Mutating a nanobody against an insect retinoic acid-binding protein

This site poses a mixed chemical problem: a binder has to cover a greasy surface of methionines, prolines and branched side chains while accommodating a positively charged arginine among them. The target is cellular retinoic acid-binding protein 2-like from Neoptera, and the binder is a nanobody. All structures and binding effects here are computed predictions, not measurements.

Target sequence: MASLVGNYQHVKNENLDEYFKVIGVPYIPRKMMSMTSPRLEISKAEDDKWSIRIITMMRTVELTFKIGEEFEESMPAGVTLKNVASLEEDGSLVIKSEGPNNTKVTRKYDLQDDQIILTMTHEESGIAAKRYFQKIP

Starting nanobody: QVQLVESGGGLVQPRGSLRLSCAASGFLLSEFRTSWYRQAPGKEREMVSTISAGDGRTNYSDSVKGRFTISRDNAKNTVYLHMNSLKPEDTAVYYCNARYGLVSPWGQGTQVTVSS

The predicted pose of the binder on its target:
């Protein structure tokens, strides 16, 4: 079974603007965010500590976590998410997130052939978006 | 079109004061975290001050704390850096940056020179 560990380059999005809208991202920032084309770097240490790095020319944003252990994530506008990551039997990585005002979102990283498909779902509305990342050396 | 334009730089004597402006067009600074950075000749760009989106909480680097004040005027869509008690080591090009997640537009910079 292929591993999520690796480097990936953003290729395309599906429904990203509608997802950002429903989670409350203001109009201009969500248009600008939809235009980003980051590199995705996923690594796993021997102590089962995961790292997901989202890399652009000007910024790297990093999540570090262990499966099953709650971790915090700083979001724009001072929002903090409380996250728990799990591995599914099919090898996908799922991060379930809870923010203020009972906001619940799920991020699922699926490896299909040589692509990661990131599905982001706003739980209450069912609105979901996808970002596609192609594996690179 | 998204743009940040810094202004207000110039030549100033030590212990003098200066106010820099960062005016945004095409987006609202109240929705972005806005920061001032500076870069002296031969040095890496360093953070000077930040102001949060929304509630406007501020932070400062140790080198400027107590001397510099960042503020935002939402009606003018402009962020200011009020610089007091200026020192020669404050000489640098000052840059404005706005940030929302992975989106981070920059201005072109304004020169501040503190002469002895």
């Amino acid at each position: 079974m292929a591993s999520l560990v690796g480097n990936y380059q953003h290729v395309k999005n599906e429904n990203l603007d509608e997802y950002f809208k429903v989670i409350g991202v203001p109009y201009i920032p969500r248009k600008m965010m939809s235009m980003t084309s980051p590199r995705l770097e996923i690594s796993k240490a021997e102590d089962d500590k995961w790292s997901i790095r989202i890399i652009t020319m000007m910024r790297t944003v990093e999540l570090t976590f262990k499966i099953g252990e709650e971790f915090e994530e700083s979001m724009p506008a001072g929002v903090t998410l409380k996250n728990v990551a799990s591995l599914e039997e099919d090898g996908s990585l799922v991060i379930k997130s809870e923010g203020p005002n009972n906001t619940k979102v799920t991020r699922k990283y699926d490896l299909q052939d040589d692509q990661i498909i990131l599905t982001m779902t706003h739980e209450e509305s069912g609105i979901a978006a996808k970002r596609y990342f192609q594996k690179i050396p | 079109q998204v743009q940040l334009v810094e202004s207000g730089g110039g030549l100033v004597q030590p212990r003098g004061s200066l106010r820099l402006s960062c005016a945004a067009s095409g987006f609202l600074l109240s929705e972005f975290r806005t920061s001032w950075y500076r870069q002296a000749p031969g040095k890496e760009r360093e953070m000077v001050s930040t102001i949060s989106a929304g509630d406007g909480r501020t932070n400062y680097s140790d080198s400027v704390k107590g001397r510099f004040t960042i503020s935002r005027d939402n009606a003018k869509n402009t962020v200011y850096l009020h610089m007091n008690s200026l020192k020669p080591e404050d000489t640098a090009v000052y840059y404005c940056n706005a940030r929302y997640g992975l989106v981070s537009p920059w201005g072109q910079g304004t020169q501040v020179t503190v002469s002895s």

Numbering is sequential along each chain, with no antibody scheme. Mutations are always in the binder, and each variant is built on and compared with the baseline, the best design up to that point.

The first variant is p.Arg99Glu in CDR3, where the arginine lies against target Arg59, positive beside positive. It is predicted to impair binding. The model finds no reliable pose, so reversing the charge is not enough in this loop, however sensible it looks.

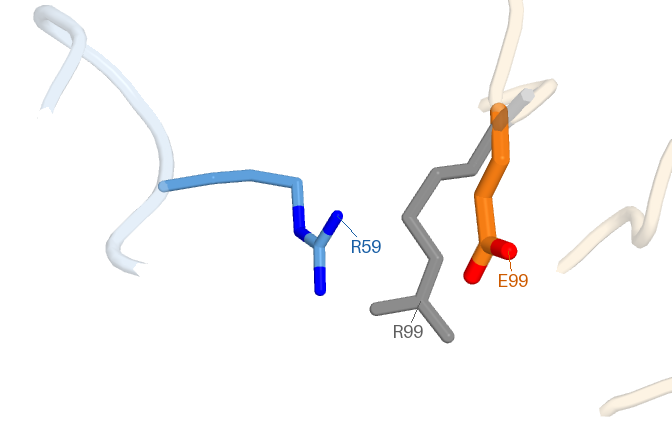
p.Arg99Glu laid onto the baseline pose near target Arg59, with the old side chain gray, the new one orange and target residues blue. The close-ups each come from a single predicted structure, whose polar contacts are dashed; some don't hold up in repeat predictions, and the text doesn't count them.

Next, p.Val103Ile enlarges a CDR3 valine that rests on target helix residues Met32 and Met33. This variant is less likely to bind, by the model. Its placement is uncertain, leaving no contacts to explain why an extra carbon matters.

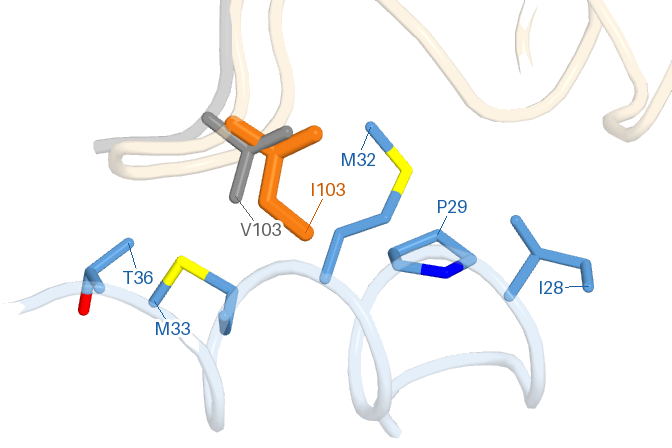
p.Val103Ile laid onto the baseline pose beside target Met32 and Met33.

In p.Gly101Asp, an acid replaces the CDR3 glycine whose backbone hydrogen-bonds to target Arg59. The prediction is impaired binding. No dependable pose emerges; possibly a carboxylate is costly to bury among the nonpolar residues nearby.

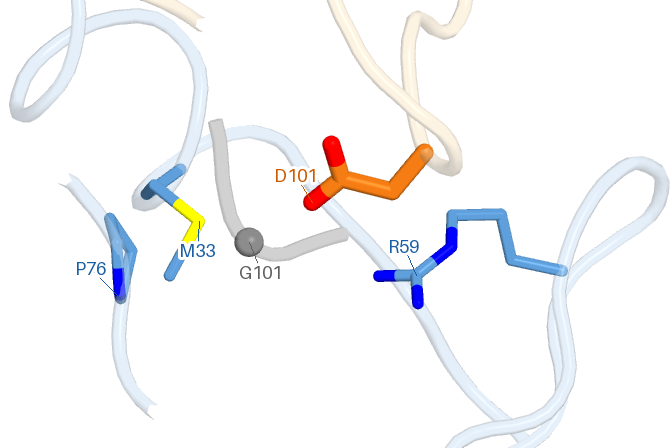
p.Gly101Asp laid onto the baseline pose among target Met33, Arg59 and Pro76.

The next variant combines p.Arg99Glu, p.Gly101Phe and p.Val103Ile, changing both residues that meet target Arg59 and the valine on target Met32 and Met33. Together they are predicted to improve binding, and all three enter the baseline. Glu99 forms a salt bridge with target Arg59, although binder Arg33 now also sits near that positive charge. Phe101 keeps the backbone hydrogen bond and packs against target Met33 and Met75, while Ile103 extends its reach to target Met58.

The phenylalanine may seat the loop so that the other two become useful. It is never tested alone, however, so the credit belongs to the combination.

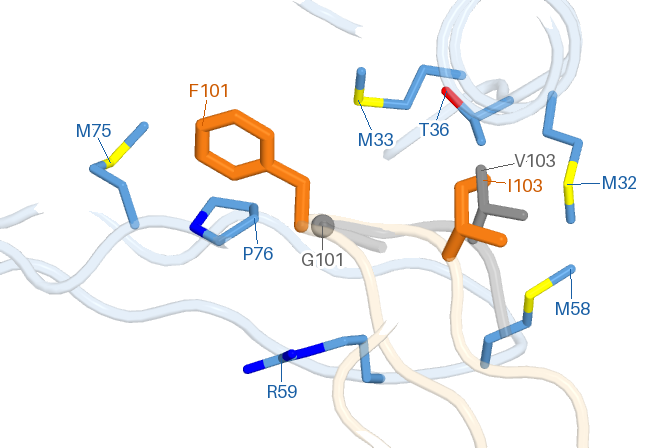
p.Gly101Phe and p.Val103Ile with target Met32, Met33, Met58, Arg59 and Met75.

Three aromatics change in p.Phe32Ile, p.Tyr100Val and p.Phe101Trp. Phe32 in CDR1 touches target Pro29, Tyr100 covers target Val25, Pro26, Pro29, Met33 and Pro76, and Phe101 contacts target Met33, Met75 and Arg59. By the model, this variant is much less likely to bind. It has no trustworthy pose, and the effects of losing two rings and enlarging another cannot be separated.

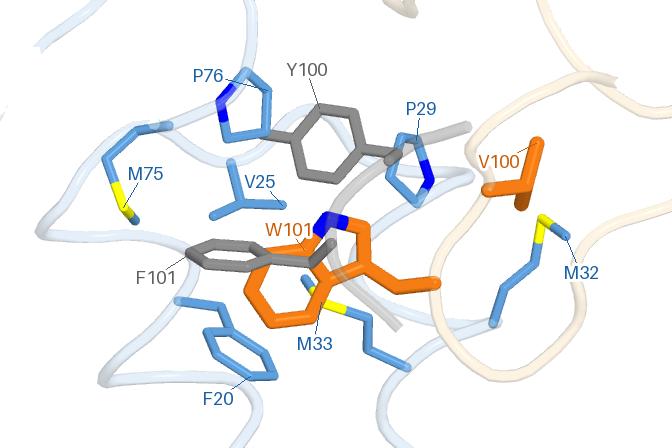
p.Phe101Trp and p.Tyr100Val laid onto the baseline pose near target Val25, Pro29, Met33, Met75 and Pro76.

With p.Glu31Asp, a CDR1 acid resting on target Pro26 becomes one carbon shorter. Predicted binding is essentially unchanged, and the baseline keeps glutamate. Aspartate touches the same proline, suggesting that the extra length matters little at this stage.

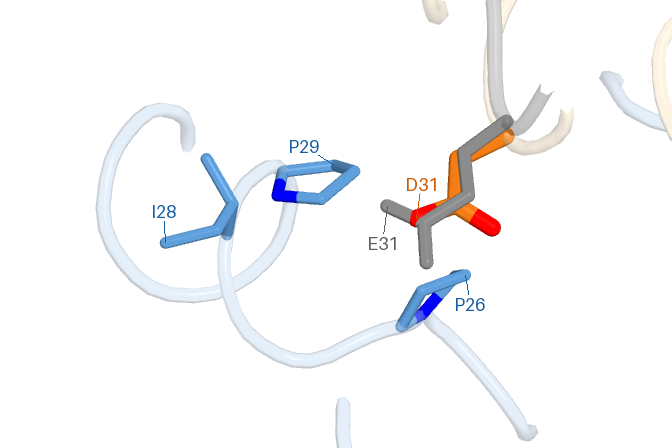
p.Glu31Asp beside target Pro26, Ile28 and Pro29.

The mutation p.Leu102Ile alters a CDR3 leucine that packs against target strand residues Ile54, Thr56 and Val61, with its backbone hydrogen-bonded to Thr56. It is predicted to impair binding severely. The model cannot place the binder with confidence. Since the two residues are isomers, shape is the likely issue: isoleucine branches nearer the backbone and may not reach as leucine does.

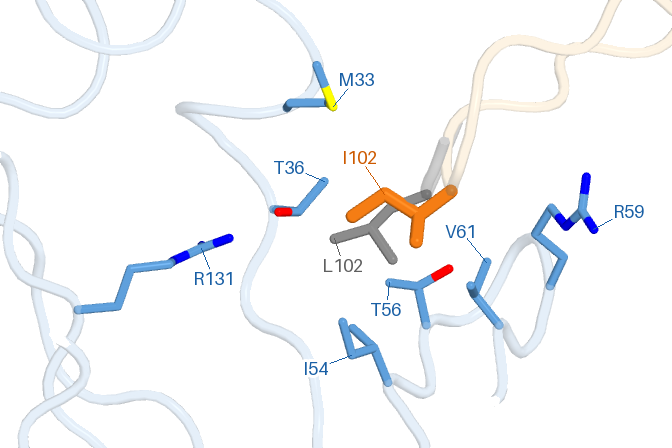
p.Leu102Ile with target Ile54, Thr56 and Val61.

Next door, p.Ile103Phe puts a ring where isoleucine meets target Met32, Met33 and Met58. Binding becomes far less likely, by the model. No convincing pose remains, perhaps because the ring is too bulky for the space between these methionines.

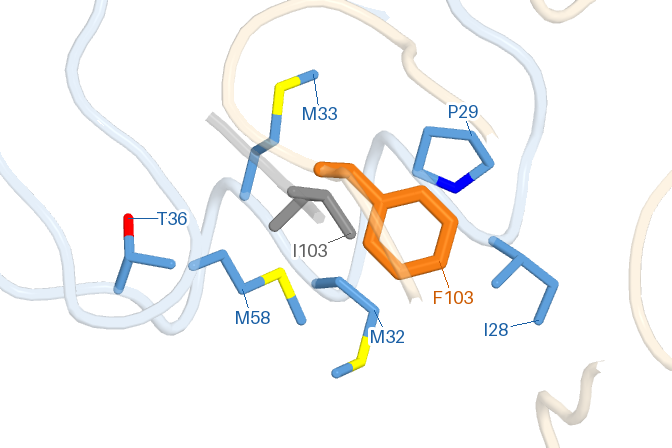
p.Ile103Phe among target Met32, Met33 and Met58.

In CDR1, p.Phe27Ile replaces a ring lying against target Ile28. The model rates this variant more likely to bind, and it becomes the baseline. Ile27 contacts target Met32 instead. Binder Leu102 picks up target Thr36 but loses its hydrogen bond to Thr56, and binder Ser104 leaves target Met58. The smaller side chain may let the binder settle differently, though these mixed changes do not clearly explain the gain.

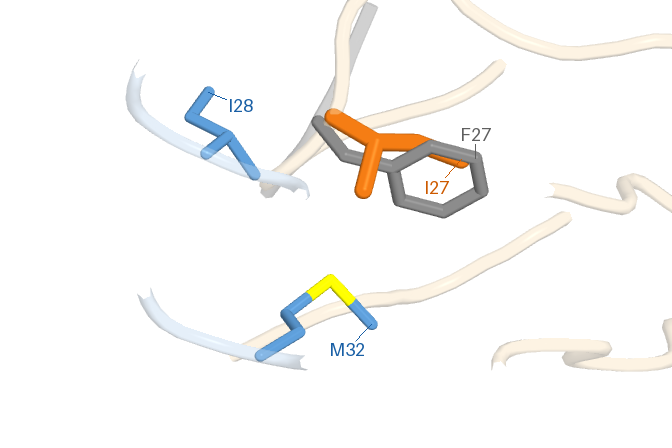
p.Phe27Ile near target Ile28 and Met32.

The variant p.Glu31Gly removes the side chain that touches target Pro26. A large impairment of binding is predicted. The pose becomes unreliable, and since aspartate is tolerated here, glycine probably gives up useful contact or makes CDR1 too flexible.

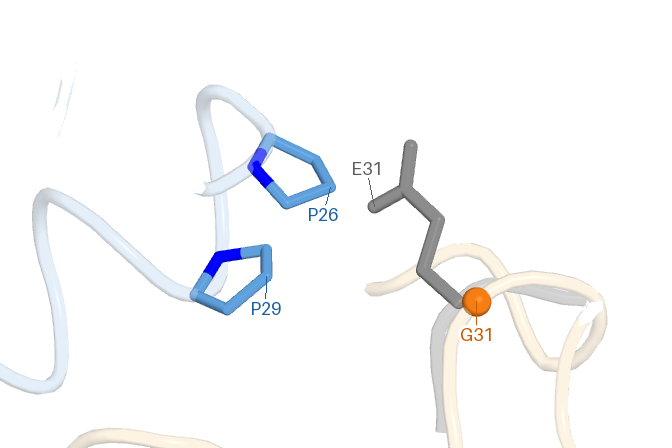
p.Glu31Gly laid onto the baseline pose near target Pro26 and Pro29.

At the end of CDR3, p.Pro105Phe replaces a proline that now only grazes target Met58. This is predicted to improve binding greatly and is carried forward. Phe105 packs on target Met32, and CDR1 engages further: Leu28 meets target Ile28, while Glu31 touches target Pro29 and hydrogen-bonds to the backbone of target Ile28. Binder Val2, Ala53 and Glu99 lose their packing on target Met32, Ala77 and Arg59, respectively. Aromatic rings pair well with methionine sulfur, which plausibly contributes, and removing proline may also free the backbone.

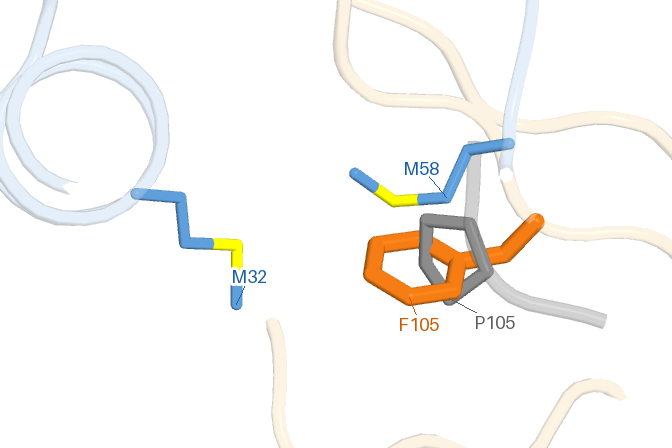
p.Pro105Phe with target Met32 and Met58.

Another combination is p.Tyr100Leu, p.Ile103Asn and p.Phe105Ile. Tyr100 currently covers target Val25, Pro26, Pro29 and Pro76, Ile103 lies among target Met32, Met33 and Met58, and Phe105 sits on target Met32. The variant is far less likely to bind, by the model. No firm pose is found. Lost rings and a polar amide among methionines are plausible causes, but their shares are unknown.

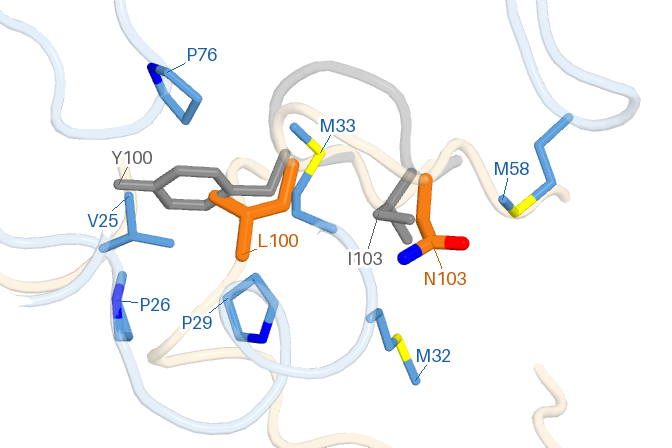
p.Tyr100Leu and p.Ile103Asn laid onto the baseline pose near target Pro26, Pro29, Met32, Met33, Met58 and Pro76.

Taken alone, p.Tyr100Leu removes the ring from that same valine and proline patch. It is predicted to impair binding sharply. Leucine keeps target Pro29 and Pro76 but lets go of Val25 and Pro26, although binder Phe101 takes up Val25. In CDR1, Glu31 and Arg33 lose their hydrogen bonds to the target backbone, and Phe32 leaves target Ile28. A broad, flat ring probably spans these prolines better and supports the neighboring loop.

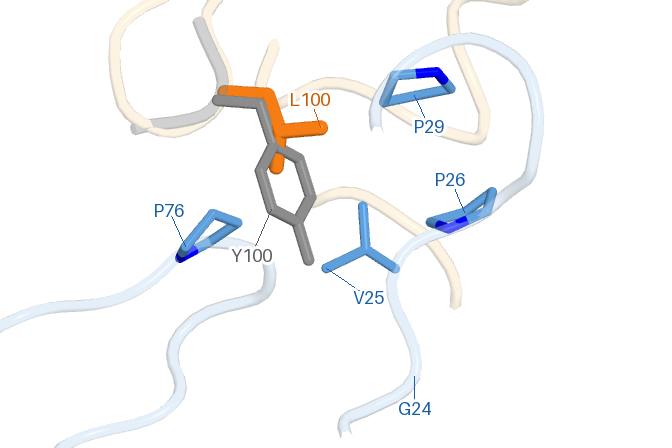
p.Tyr100Leu with target Val25, Pro26, Pro29 and Pro76.

With p.Tyr100Phe, the tyrosine on that patch loses only its hydroxyl. The model finds this less likely to bind, a milder drop than with leucine. The ring keeps the same partners, but binder Phe101 shifts from target Met75 and Pro76 to Ile54 and Val61, and Glu31 again loses its hydrogen bond. The hydroxyl may help position the loops, though no hydrogen bond of its own to the target is apparent.

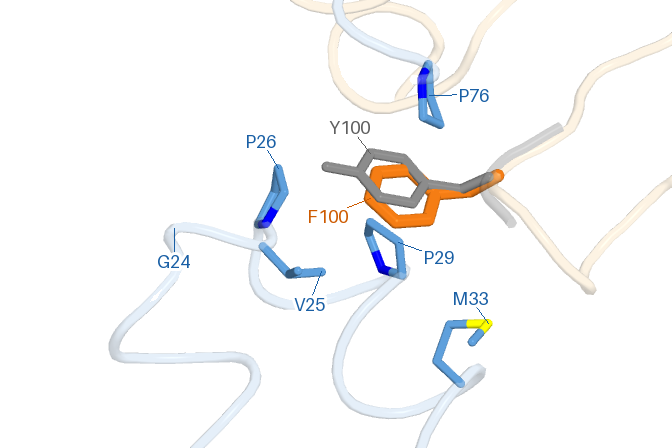
p.Tyr100Phe with target Val25, Pro26, Pro29 and Pro76.

The mutation p.Leu28Arg puts a charge on the CDR1 residue that packs against target Ile28. Predicted binding is heavily impaired. Arginine finds no lasting partner, and binder Glu31 and Phe32 also lose their hydrogen bond and packing, respectively, with target Ile28. The leucine likely helps hold CDR1 against this nonpolar helix face.

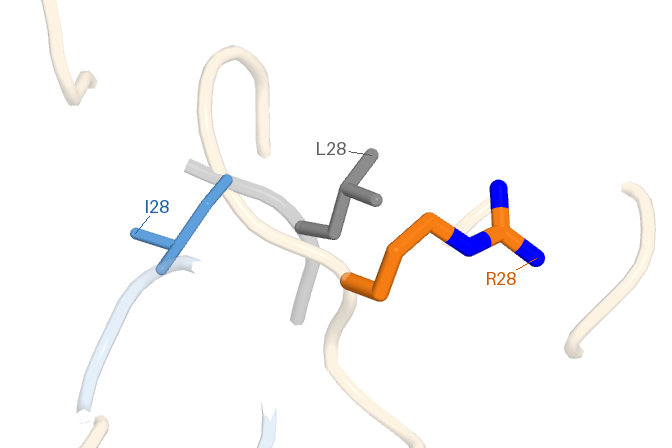
p.Leu28Arg beside target Ile28.

In p.Ser104Lys, a long, positive side chain replaces a CDR3 serine lying against target Met58 and Arg59. By the model, binding is much less likely. With no reliable pose to inspect, crowding and repulsion from that arginine are both reasonable guesses.

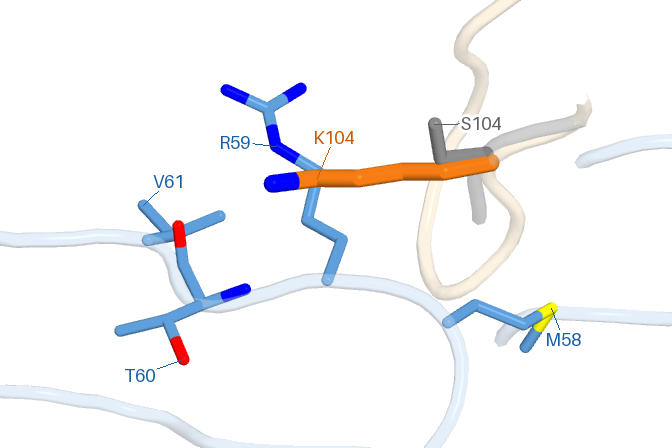
p.Ser104Lys laid onto the baseline pose near target Met58 and Arg59.

The variant p.Arg33Tyr changes a CDR1 arginine that sits near the like charge of target Arg59, hydrogen-bonds to target Ser74 and the Met75 backbone, and packs on Pro76. It is predicted to impair binding. Tyrosine packs on target Pro76 and Ala77 without those hydrogen bonds. In CDR2, Ala53 and Arg57 lose theirs to the backbone of target Pro76 and Gly78, and binder Phe101 trades target Met75 for Val61. This polar network apparently outweighs the repulsion.

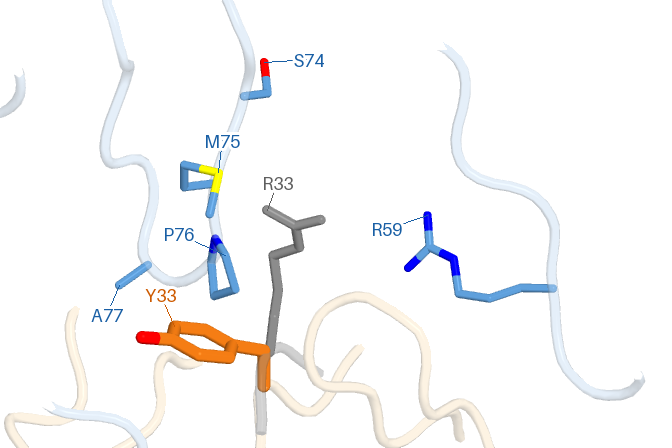
p.Arg33Tyr with target Arg59, Ser74, Met75, Pro76 and Ala77.

The best design overall carries p.Phe27Ile, p.Arg99Glu, p.Gly101Phe, p.Val103Ile and p.Pro105Phe. By the model, it is far more likely to bind than the starting nanobody, and its interface is confidently predicted.

Final nanobody: QVQLVESGGGLVQPRGSLRLSCAASGILLSEFRTSWYRQAPGKEREMVSTISAGDGRTNYSDSVKGRFTISRDNAKNTVYLHMNSLKPEDTAVYYCNAEYFLISFWGQGTQVTVSS

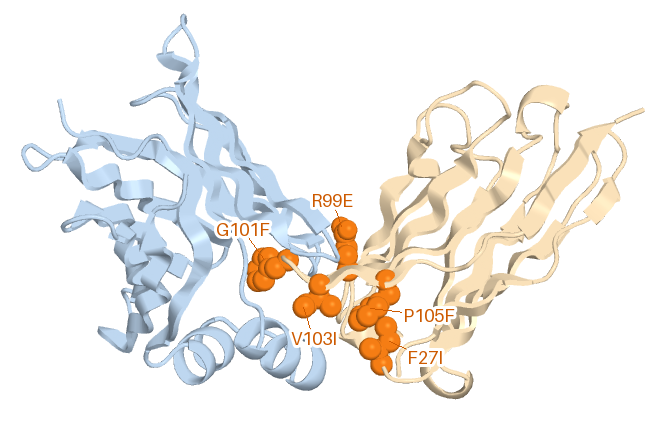
The final complex, with the target pale blue, the binder pale orange and side chains that differ from the start as orange spheres.

For this target, the predictions favor a closely fitted, largely nonpolar CDR3: tyrosine at 100 across the target's prolines, leucine at 102 against its strands, and phenylalanine at 105 on its Met32. Phe101 and Ile103 among the methionines are favored as a set with Glu99, which pairs with target Arg59. In CDR1, they favor isoleucine over phenylalanine at 27, leucine at 28 against the helix, an acid over glycine at 31, and arginine at 33 for hydrogen bonds around target Ser74 and Met75.

They argue against losing the ring or hydroxyl at 100, branching near the backbone at 102, a ring at 103, aspartate at 101, and positive side chains at 28 or 104. Neighboring mutations are worth testing together, since changes predicted to impair binding alone can belong to a favorable combination.